# Side-chain replacements in a minibinder against a halobacterial DUF1844 protein

The binder covers a largely helical surface of a DUF1844 domain-containing protein from Halobacteria. The surface combines nonpolar side chains with scattered charges and is bordered by a C-terminal loop containing tryptophan and prolines. The binder has 94 residues and meets this surface with three helices.

Target sequence: MDHANGEDITDNNHLAEAINVTREGSAPPGSAGYDEPDSAGAGMTLRDSCFHVAINELQKIHSAPQESQEEINRVLQMLQEAQNADNERRARVMAKAHELLQDVWVPPEQ

Starting binder sequence: SEEERKERARKVKRIILRLSVKESKKILKILKKARKEEGKEKEKTIKIAISRAKKFIDFLKKLVKKNGVVNEDTLEIINIIEILFKTIIKAYAN

A model of the two together, with the target as the first chain:
């Protein structure tokens, strides 16, 4: 099953990996959420998983400077609130998170 | 068919999550390098991380479009990943 592993883990293989999974796509390893039924509301479960992924990755960032930790914590609170919110509140919280982060794509000058 | 489209959307969402975890780790590695640098070298390394993150988000948008699965859910998942990347960059590009 995992024979397509390990040969090319370069950055340029993201597209190839995506195409491979969508065409033939069984990807069994490392996922407990694998057991979903075919026709269930899979979008709701995967959205919750996406929030979990983002929250877990941010929670792993313990080596950031202490000033930056406050900003990480503020975004963590927003993601946790959005995860538990209905659709309207979630959209508002996510918009606030984007506003907080709106100039990140422009590198800051020290 | 509708069932094929729904299954394709689910598969694309799983791919997005898997690729996004890998990409976040690569972006973090670049930013940890930038923290050990100063001046123009640090600025250059941070720009690389930002460019990488922007390209990856554009790739995700193209992926959902090419697979015909653009909808509120897939766009929301991409928004969450964008917030993750921006937060990491903001935290490390001080």
């Amino acid at each position: 099953m995992d024979h397509a592993n390990g040969e090319d883990i370069t950055d340029n293989n993201h597209l190839a990996e995506a195409i491979n999974v969508t065409r033939e796509g069984s990807a069994p390893p490392g996922s407990a959420g694998y057991d979903e039924p075919d026709s269930a509301g899979a979008g709701m479960t995967l959205r919750d998983s996406c929030f979990h992924v983002a929250i877990n990755e941010l929670q792993k960032i313990h080596s950031a400077p202490q000033e930056s930790q406050e900003e990480i914590n503020r975004v963590l609170q927003m993601l946790q609130e959005a995860q538990n919110a209905d659709n309207e509140r979630r959209a508002r919280v996510m918009a606030k998170a984007h506003e907080l982060l709106q100039d990140v794509w422009v590198p800051p000058e020290q | 068919s509708e069932e094929e489209r729904k299954e394709r959307a689910r598969k694309v969402k799983r791919i997005i999550l898997r690729l996004s975890v890998k990409e976040s780790k690569k972006i973090l590695k670049i930013l940890k390098k930038a923290r050990k640098e100063e001046g123009k070298e640090k600025e250059k390394t941070i720009k690389i991380a930002i460019s990488r993150a922007k390209k990856f988000i554009d790739f995700l948008k193209k992926l959902v479009k090419k697979n015909g699965v653009v909808n509120e859910d897939t766009l929301e998942i991409i928004n969450i990943i964008e917030i993750l990347f921006k937060t990491i960059i903001k935290a490390y590009a001080n």

All structures and outcomes here are computed rather than measured, and real binding may differ. Each trial makes replacements in the working design, the best binder so far. Replacements always refer to binder positions.

## 1. Positions 73 and 91

The mutant p.Asp73Tyr + p.Ala91Gln is classified as strongly affinity-reducing in the prediction and is set aside. In binder helix 3, Asp73 forms a salt bridge with target Arg47, whereas Tyr73 lies against target Asp35. Binder Ala91 fits against target Ser68 and Ile72; the longer Gln91 hydrogen-bonds to the target backbone at Ser68, Glu71 and Ile72. The binder shifts, and its Glu76 leaves target Arg90. Extra bulk may disturb the fit, but either replacement could be responsible.

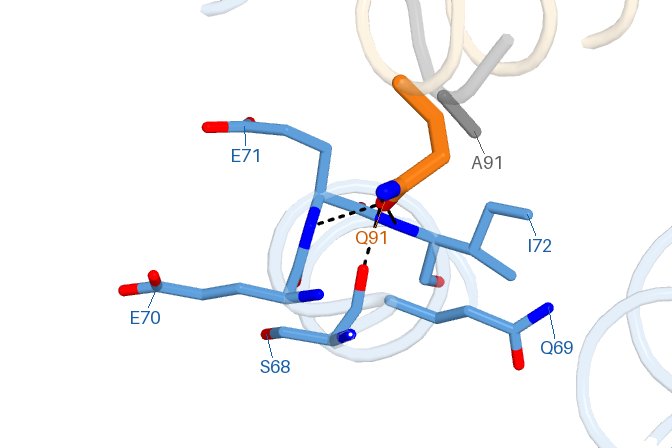
Binder p.Ala91Gln beside target Ser68, Glu71 and Ile72, with the old side chain gray, the new one orange and target residues blue. Throughout, dashed lines are the polar contacts of just the one model drawn; the text goes by what most predictions agree on, which may be fewer bonds.

## 2. Positions 3 and 84

Compared with the working design, p.Glu3Gln + p.Leu84Lys is predicted to bind about equally and is not kept. Binder position 3 has no consistent contact with either side chain. In helix 3, Leu84 rests on target Ala54, Glu57 and Leu58. Lys84 gives up Leu58 but retains the others and forms a salt bridge with Glu57. Its long hydrocarbon stem and charged tip plausibly suit this partly nonpolar, partly acidic site.

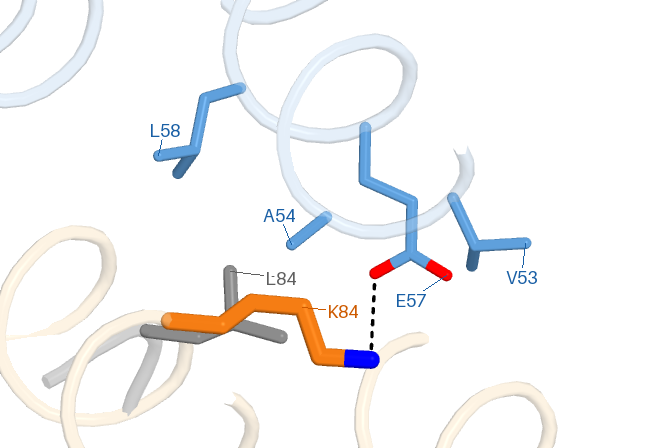
Binder p.Leu84Lys with target Ala54, Glu57 and Leu58.

## 3. Positions 15 and 47

According to the structural model, p.Ile15Glu + p.Lys47Glu leaves binding essentially unaffected, so the working design stands. Ile15 in binder helix 1 covers target Ala18, Val21 and Thr22, while Glu15 only grazes Val21. In helix 2, position 47 goes from packing against target Pro107 to brushing it. The binder also shifts, suggesting that these contacts and its exact placement allow some latitude.

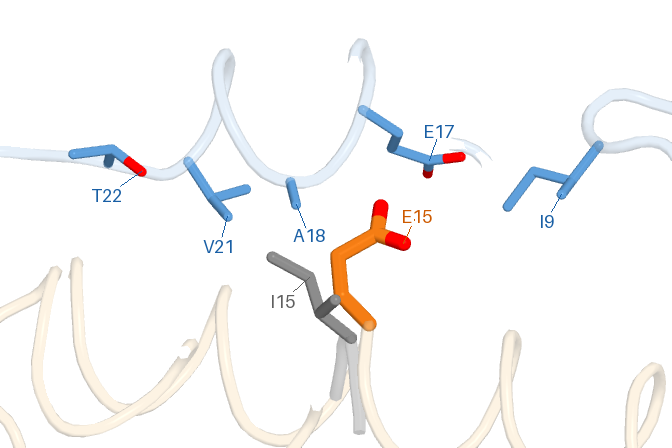
Binder p.Ile15Glu with target Ala18, Val21 and Thr22.

## 4. Positions 11 and 76

The prediction classes p.Lys11Asn + p.Glu76Arg as severely affinity-reducing, and the pair is discarded. Binder Lys11 has no stable contact, whereas Glu76 in helix 3 forms salt bridges with target Arg47 and Arg90. The variant cannot be placed reliably, so its contacts are unknown. Repulsion from putting a positive charge beside these arginines is a likely explanation, although the replacement is not tested alone.

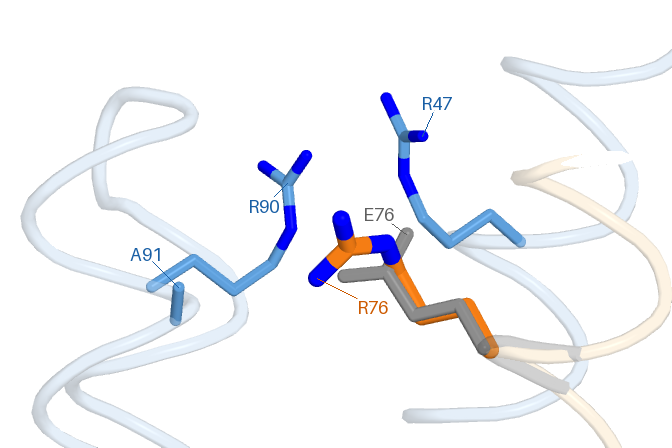
Binder p.Glu76Arg, overlaid on the earlier design's pose, with target Arg47 and Arg90.

## 5. Positions 88 and 89

The p.Ile88Arg + p.Ile89Phe variant is expected to bind much like the working design and is not adopted. In binder helix 3, Ile88 contacts target Ile61, while Arg88 only skims that area. Phe89 retains the contacts of Ile89 with target Val104 and Trp105, a nonpolar surface that apparently accommodates a ring. Elsewhere, hydrogen bonds are both gained and lost.

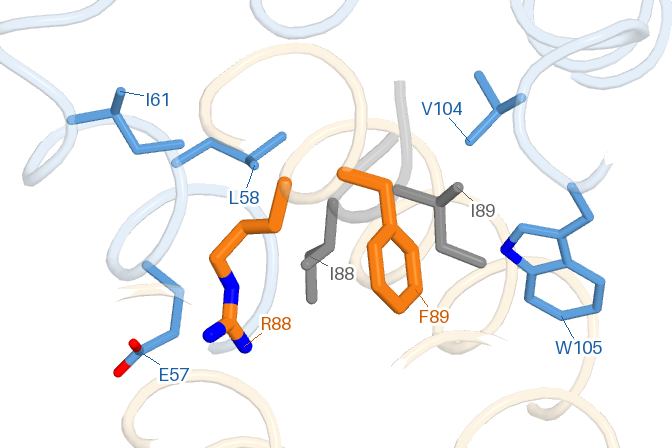
Binder p.Ile88Arg + p.Ile89Phe with target Glu57, Leu58, Ile61, Val104 and Trp105.

## 6. Positions 10 and 26

In the model, p.Arg10Asp + p.Lys26Phe has little effect on binding and is not retained. Both positions lie in binder helix 1. Asp10 sits against target Leu46 as Arg10 does, so this contact seems not to require a positive charge. Binder Lys26 only brushes target His14, and Phe26 finds no lasting partner.

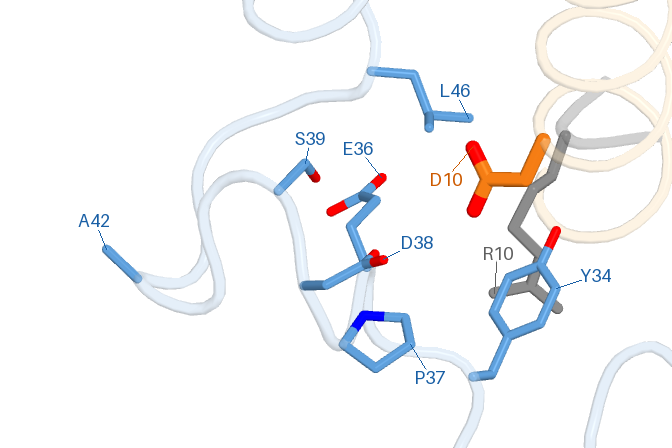
Binder p.Arg10Asp with target Tyr34, Glu36, Asp38 and Leu46.

## 7. Positions 13 and 15

The mutant p.Lys13Gln + p.Ile15Lys is classified as affinity-neutral in the prediction and is not carried forward. Binder Gln13 preserves the contact of Lys13 with target Leu46, presumably through its methylene groups. Binder Lys15 loses the packing of Ile15 on target Ala18, Val21 and Thr22. With either charge tolerated at position 15, this patch appears to contribute little.

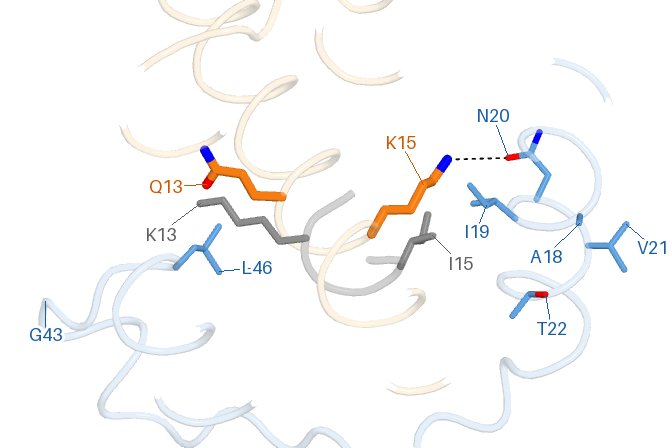
Binder p.Lys13Gln + p.Ile15Lys with target Ala18, Val21, Thr22 and Leu46.

## 8. Positions 10 and 32

Against the working design, p.Arg10Phe + p.Lys32Arg shows about the same predicted affinity and is dropped. Binder Phe10 takes over the contact with target Leu46, but the more hydrophobic pairing brings no evident benefit. Farther along helix 1, the faint contact of Lys32 with target Ser63 disappears with arginine. Position 10 thus seems to accept basic, acidic and aromatic residues alike.

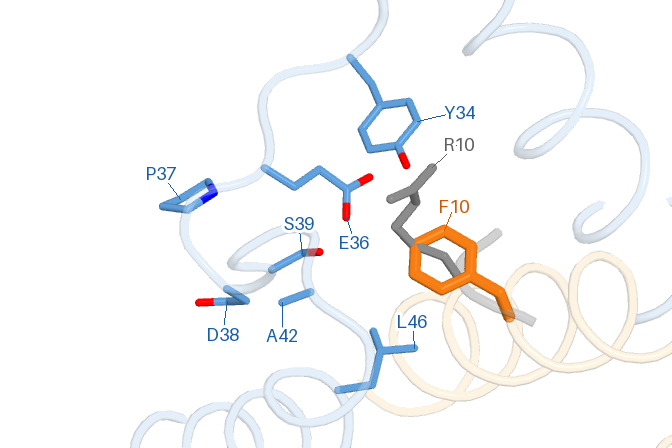
Binder p.Arg10Phe with target Tyr34, Pro37 and Leu46.

## 9. Positions 11 and 89

According to the structural model, p.Lys11Arg + p.Ile89Leu leaves binding about where it is, and neither replacement is kept. Binder Arg11 just reaches target Val21 and Gly25, where Lys11 has no regular contact. Binder Leu89 lies on target Val104 and Trp105, like isoleucine and phenylalanine, suggesting that the exact shape of this nonpolar side chain matters little.

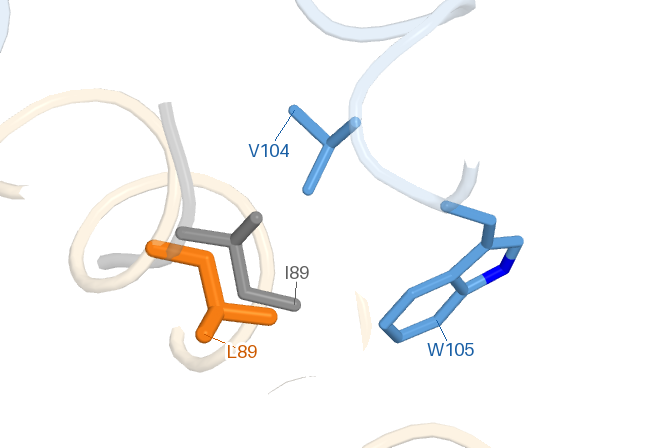
Binder p.Ile89Leu with target Val104 and Trp105.

## 10. Positions 11 and 17

The predicted classification of p.Lys11Arg + p.Leu17Ala is affinity-reducing, and the working design stays. Neither lysine nor arginine at binder position 11 holds a contact here. Leu17 in helix 1 packs against target Ser49 and Cys50, but the short Ala17 scarcely reaches Cys50. Because Arg11 is tolerated in trial 9, the lost packing at position 17 is the more probable cause.

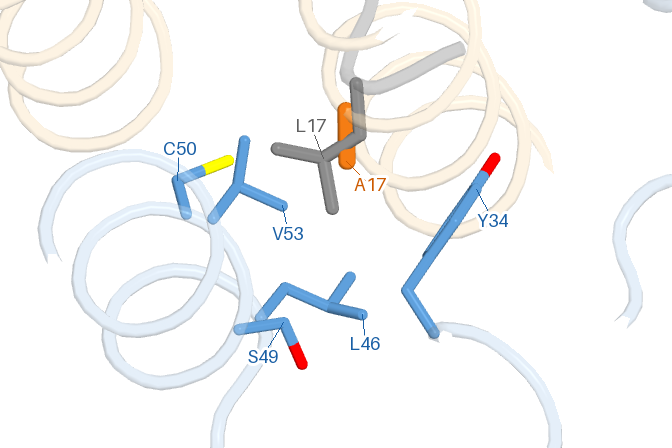
Binder p.Leu17Ala with target Leu46, Ser49, Cys50 and Val53.

## 11. Positions 17 and 23

Relative to the working design, p.Leu17Trp + p.Glu23Asn is predicted to bind more weakly and is rejected. Binder Trp17 keeps target Cys50 but exchanges Ser49 for Val53. The shorter Asn23 loses the hydrogen bond that binder Glu23 makes to target His14. Binder helix 3 also loses packing on target Cys50, Glu57 and Ala64. The bulky ring may hold that helix away, though the missing hydrogen bond could also account for the decline.

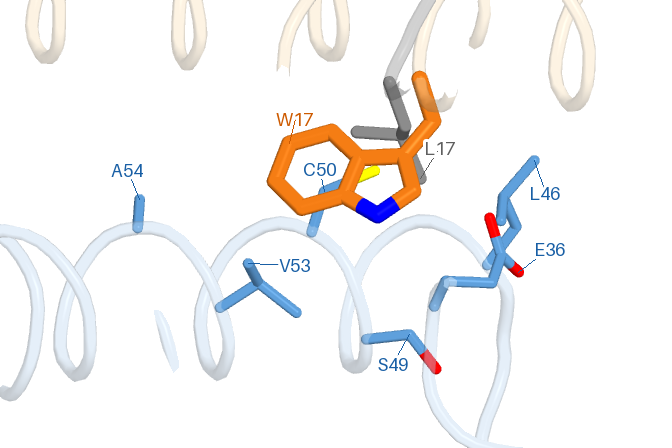
Binder p.Leu17Trp with target Ser49, Cys50 and Val53.

## 12. Positions 26 and 83

In the structural model, p.Lys26Asn + p.Ile83Gln decreases binding sharply, and it is not adopted. Binder Lys26 makes only marginal contact with target His14, while Ile83 in helix 3 nestles among target Met94, His98 and Leu101. No dependable bound structure emerges for the variant. Since position 26 tolerates phenylalanine, the likelier cause is a polar amide entering the largely hydrophobic site around position 83.

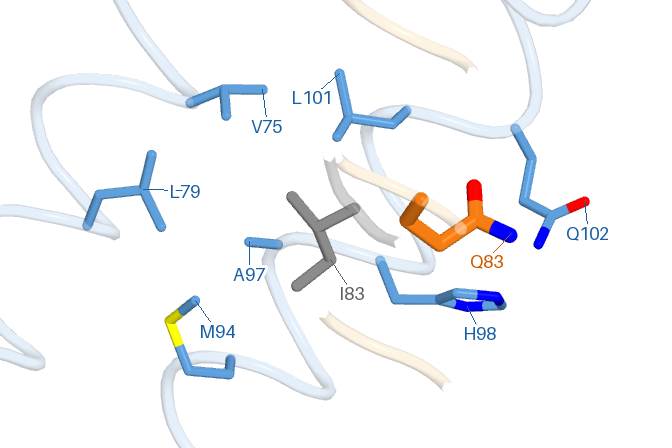
Binder p.Ile83Gln with target Met94, His98 and Leu101.

## 13. Positions 19 and 83

The mutant p.Leu19Arg + p.Ile83Val is predicted to be affinity-neutral and is left aside. Binder Leu19 touches target Glu17, but Arg19 makes no persistent contact despite its complementary charge. Binder Val83 keeps target Met94, His98 and Leu101 and adds Ala97. Together with trial 12, this suggests that the site tolerates a smaller side chain provided it remains nonpolar.

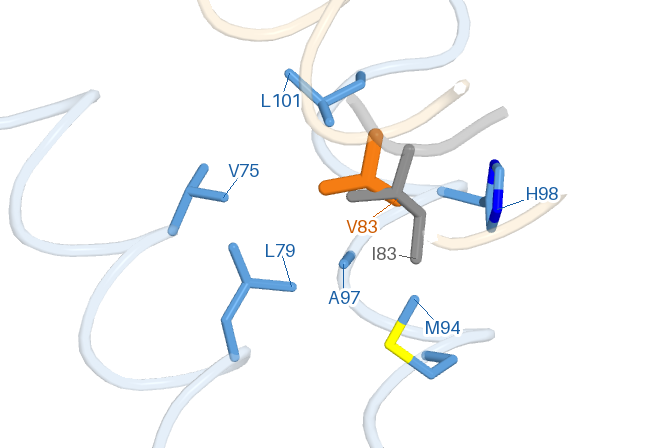
Binder p.Ile83Val with target Met94, Ala97, His98 and Leu101.

## 14. Positions 77 and 82

The p.Ile77Met + p.Glu82Val variant and the working design have similar predicted binding, so nothing is carried forward. In binder helix 3, Ile77 contacts only target Cys50, while the longer, flexible Met77 also reaches Leu46 and Arg47. Binder Val82 retains target His98 but loses the contact Glu82 makes with Trp105. The binder shifts, and its Glu76 no longer packs against target Arg90. Gains and losses may cancel.

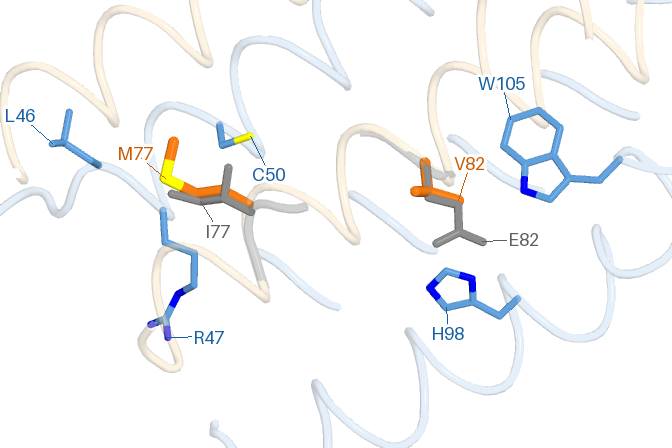
Binder p.Ile77Met + p.Glu82Val with target Leu46, Arg47, Cys50, His98 and Trp105.

## 15. Positions 73 and 81

According to the model, p.Asp73Glu + p.Ile81Arg makes little difference to binding, and it is not retained. Binder Glu73 hydrogen-bonds to the backbone of target Arg47 in place of the Asp73 salt bridge. Binder Arg81 trades the packing of Ile81 on target Cys50 for a salt bridge with Glu57. The exchanges appear to balance, which suggests that losing the Asp73 salt bridge does not by itself explain trial 1.

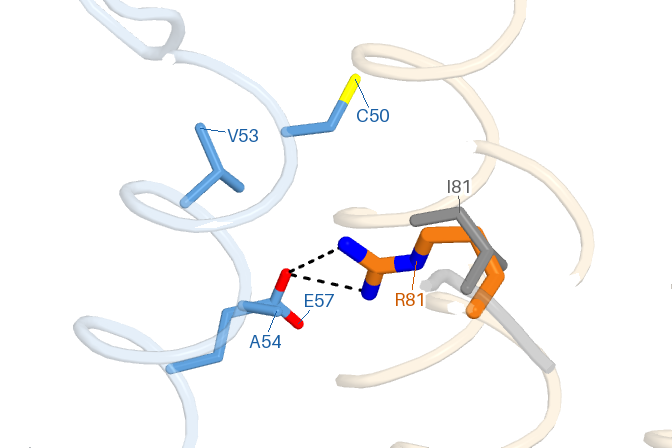
Binder p.Ile81Arg with target Cys50, Ala54 and Glu57.

## 16. Positions 43 and 77

The prediction classifies p.Glu43Lys + p.Ile77Met as affinity-enhancing, and this variant becomes the working design. In binder helix 2, Glu43 only grazes target Pro108 and Glu109. Lys43 lies against target Gln110 and hydrogen-bonds to its backbone, and its positive charge may better suit this acidic tail. Binder Met77 again extends from target Cys50 to Leu46 and Arg47, and binder Lys55 gains a salt bridge with target Glu7. Met77 also appears in the neutral trial 14, so the gain can be assigned only to the pair.

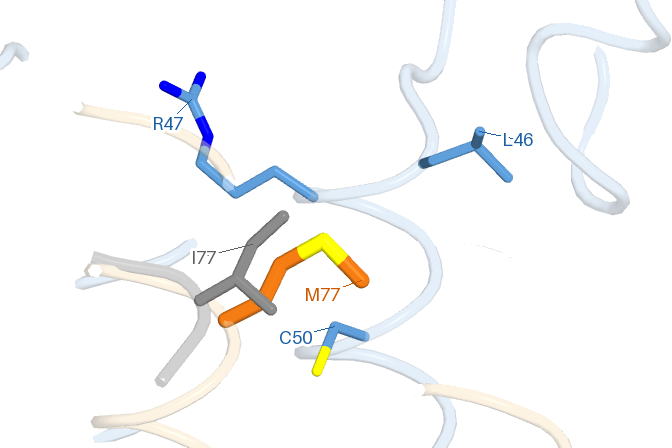
Binder p.Ile77Met with target Leu46, Arg47 and Cys50.

## 17. Positions 13 and 93

Compared with the updated working design, p.Lys13Gln + p.Ala93Arg is predicted to bind more tightly, and both replacements are kept. Binder Gln13 maintains the contact with target Leu46. At the end of helix 3, Ala93 has no consistent partner, whereas Arg93 hydrogen-bonds to the backbone of target Val104 and Val106. Its long side chain and guanidinium donors suit a loop's exposed carbonyls. Arg93 is the likelier contributor, since Gln13 belongs to a neutral pair in trial 7, but it is not isolated.

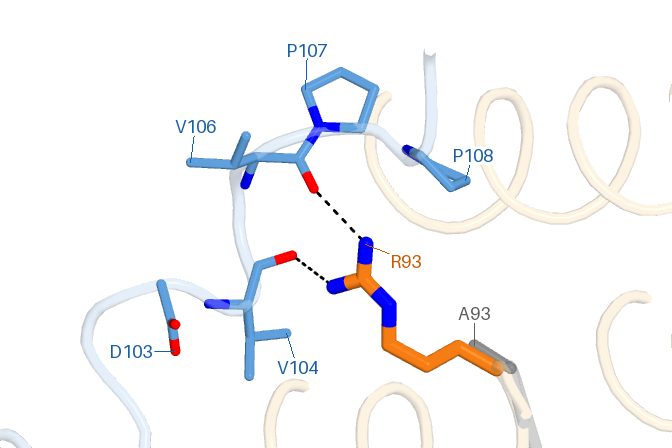
Binder p.Ala93Arg with target Val104, Val106 and Pro107.

## Final design and target preferences

The best design carries p.Lys13Gln + p.Glu43Lys + p.Ile77Met + p.Ala93Arg. It has a confidently modelled interface and is predicted to bind far better than the starting design.

Final binder sequence: SEEERKERARKVQRIILRLSVKESKKILKILKKARKEEGKEKKKTIKIAISRAKKFIDFLKKLVKKNGVVNEDTLEMINIIEILFKTIIKAYRN

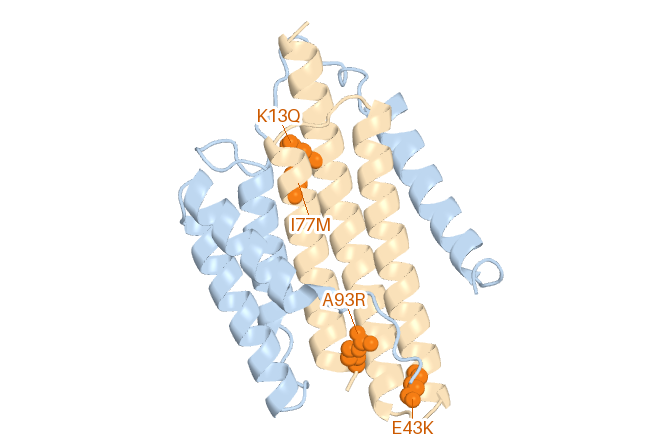
The final complex, with the target pale blue, the binder pale orange and side chains that differ from the start as orange spheres.

Binder helix 3 carries most of the modelled interface. The predictions favor a nonpolar residue, isoleucine or valine, at binder position 83 against target Met94, His98 and Leu101, and accept isoleucine, leucine or phenylalanine at 89 against target Val104 and Trp105. Binder Ile80 and Thr87 also pack into the target's helices but are never varied. In helix 1, a medium-sized leucine at 17 fares best against target Ser49 and Cys50.

Near target Arg47, the predictions favor retaining acidic residues at binder positions 73 and 76, although only Asp73 forms a salt bridge there in the final model. They also favor long hydrogen-bond donors reaching the target's C-terminal backbone, Lys43 and Arg93, in combination with Met77 and Gln13. Binder positions 10 and 15 are permissive, and 81 and 84 accept basic residues that pair with target Glu57.

The choices to avoid, each inferred from paired replacements, are a positive charge at binder position 76, a polar side chain at 83, a very small or very bulky one at 17, and enlarging 73 and 91 together.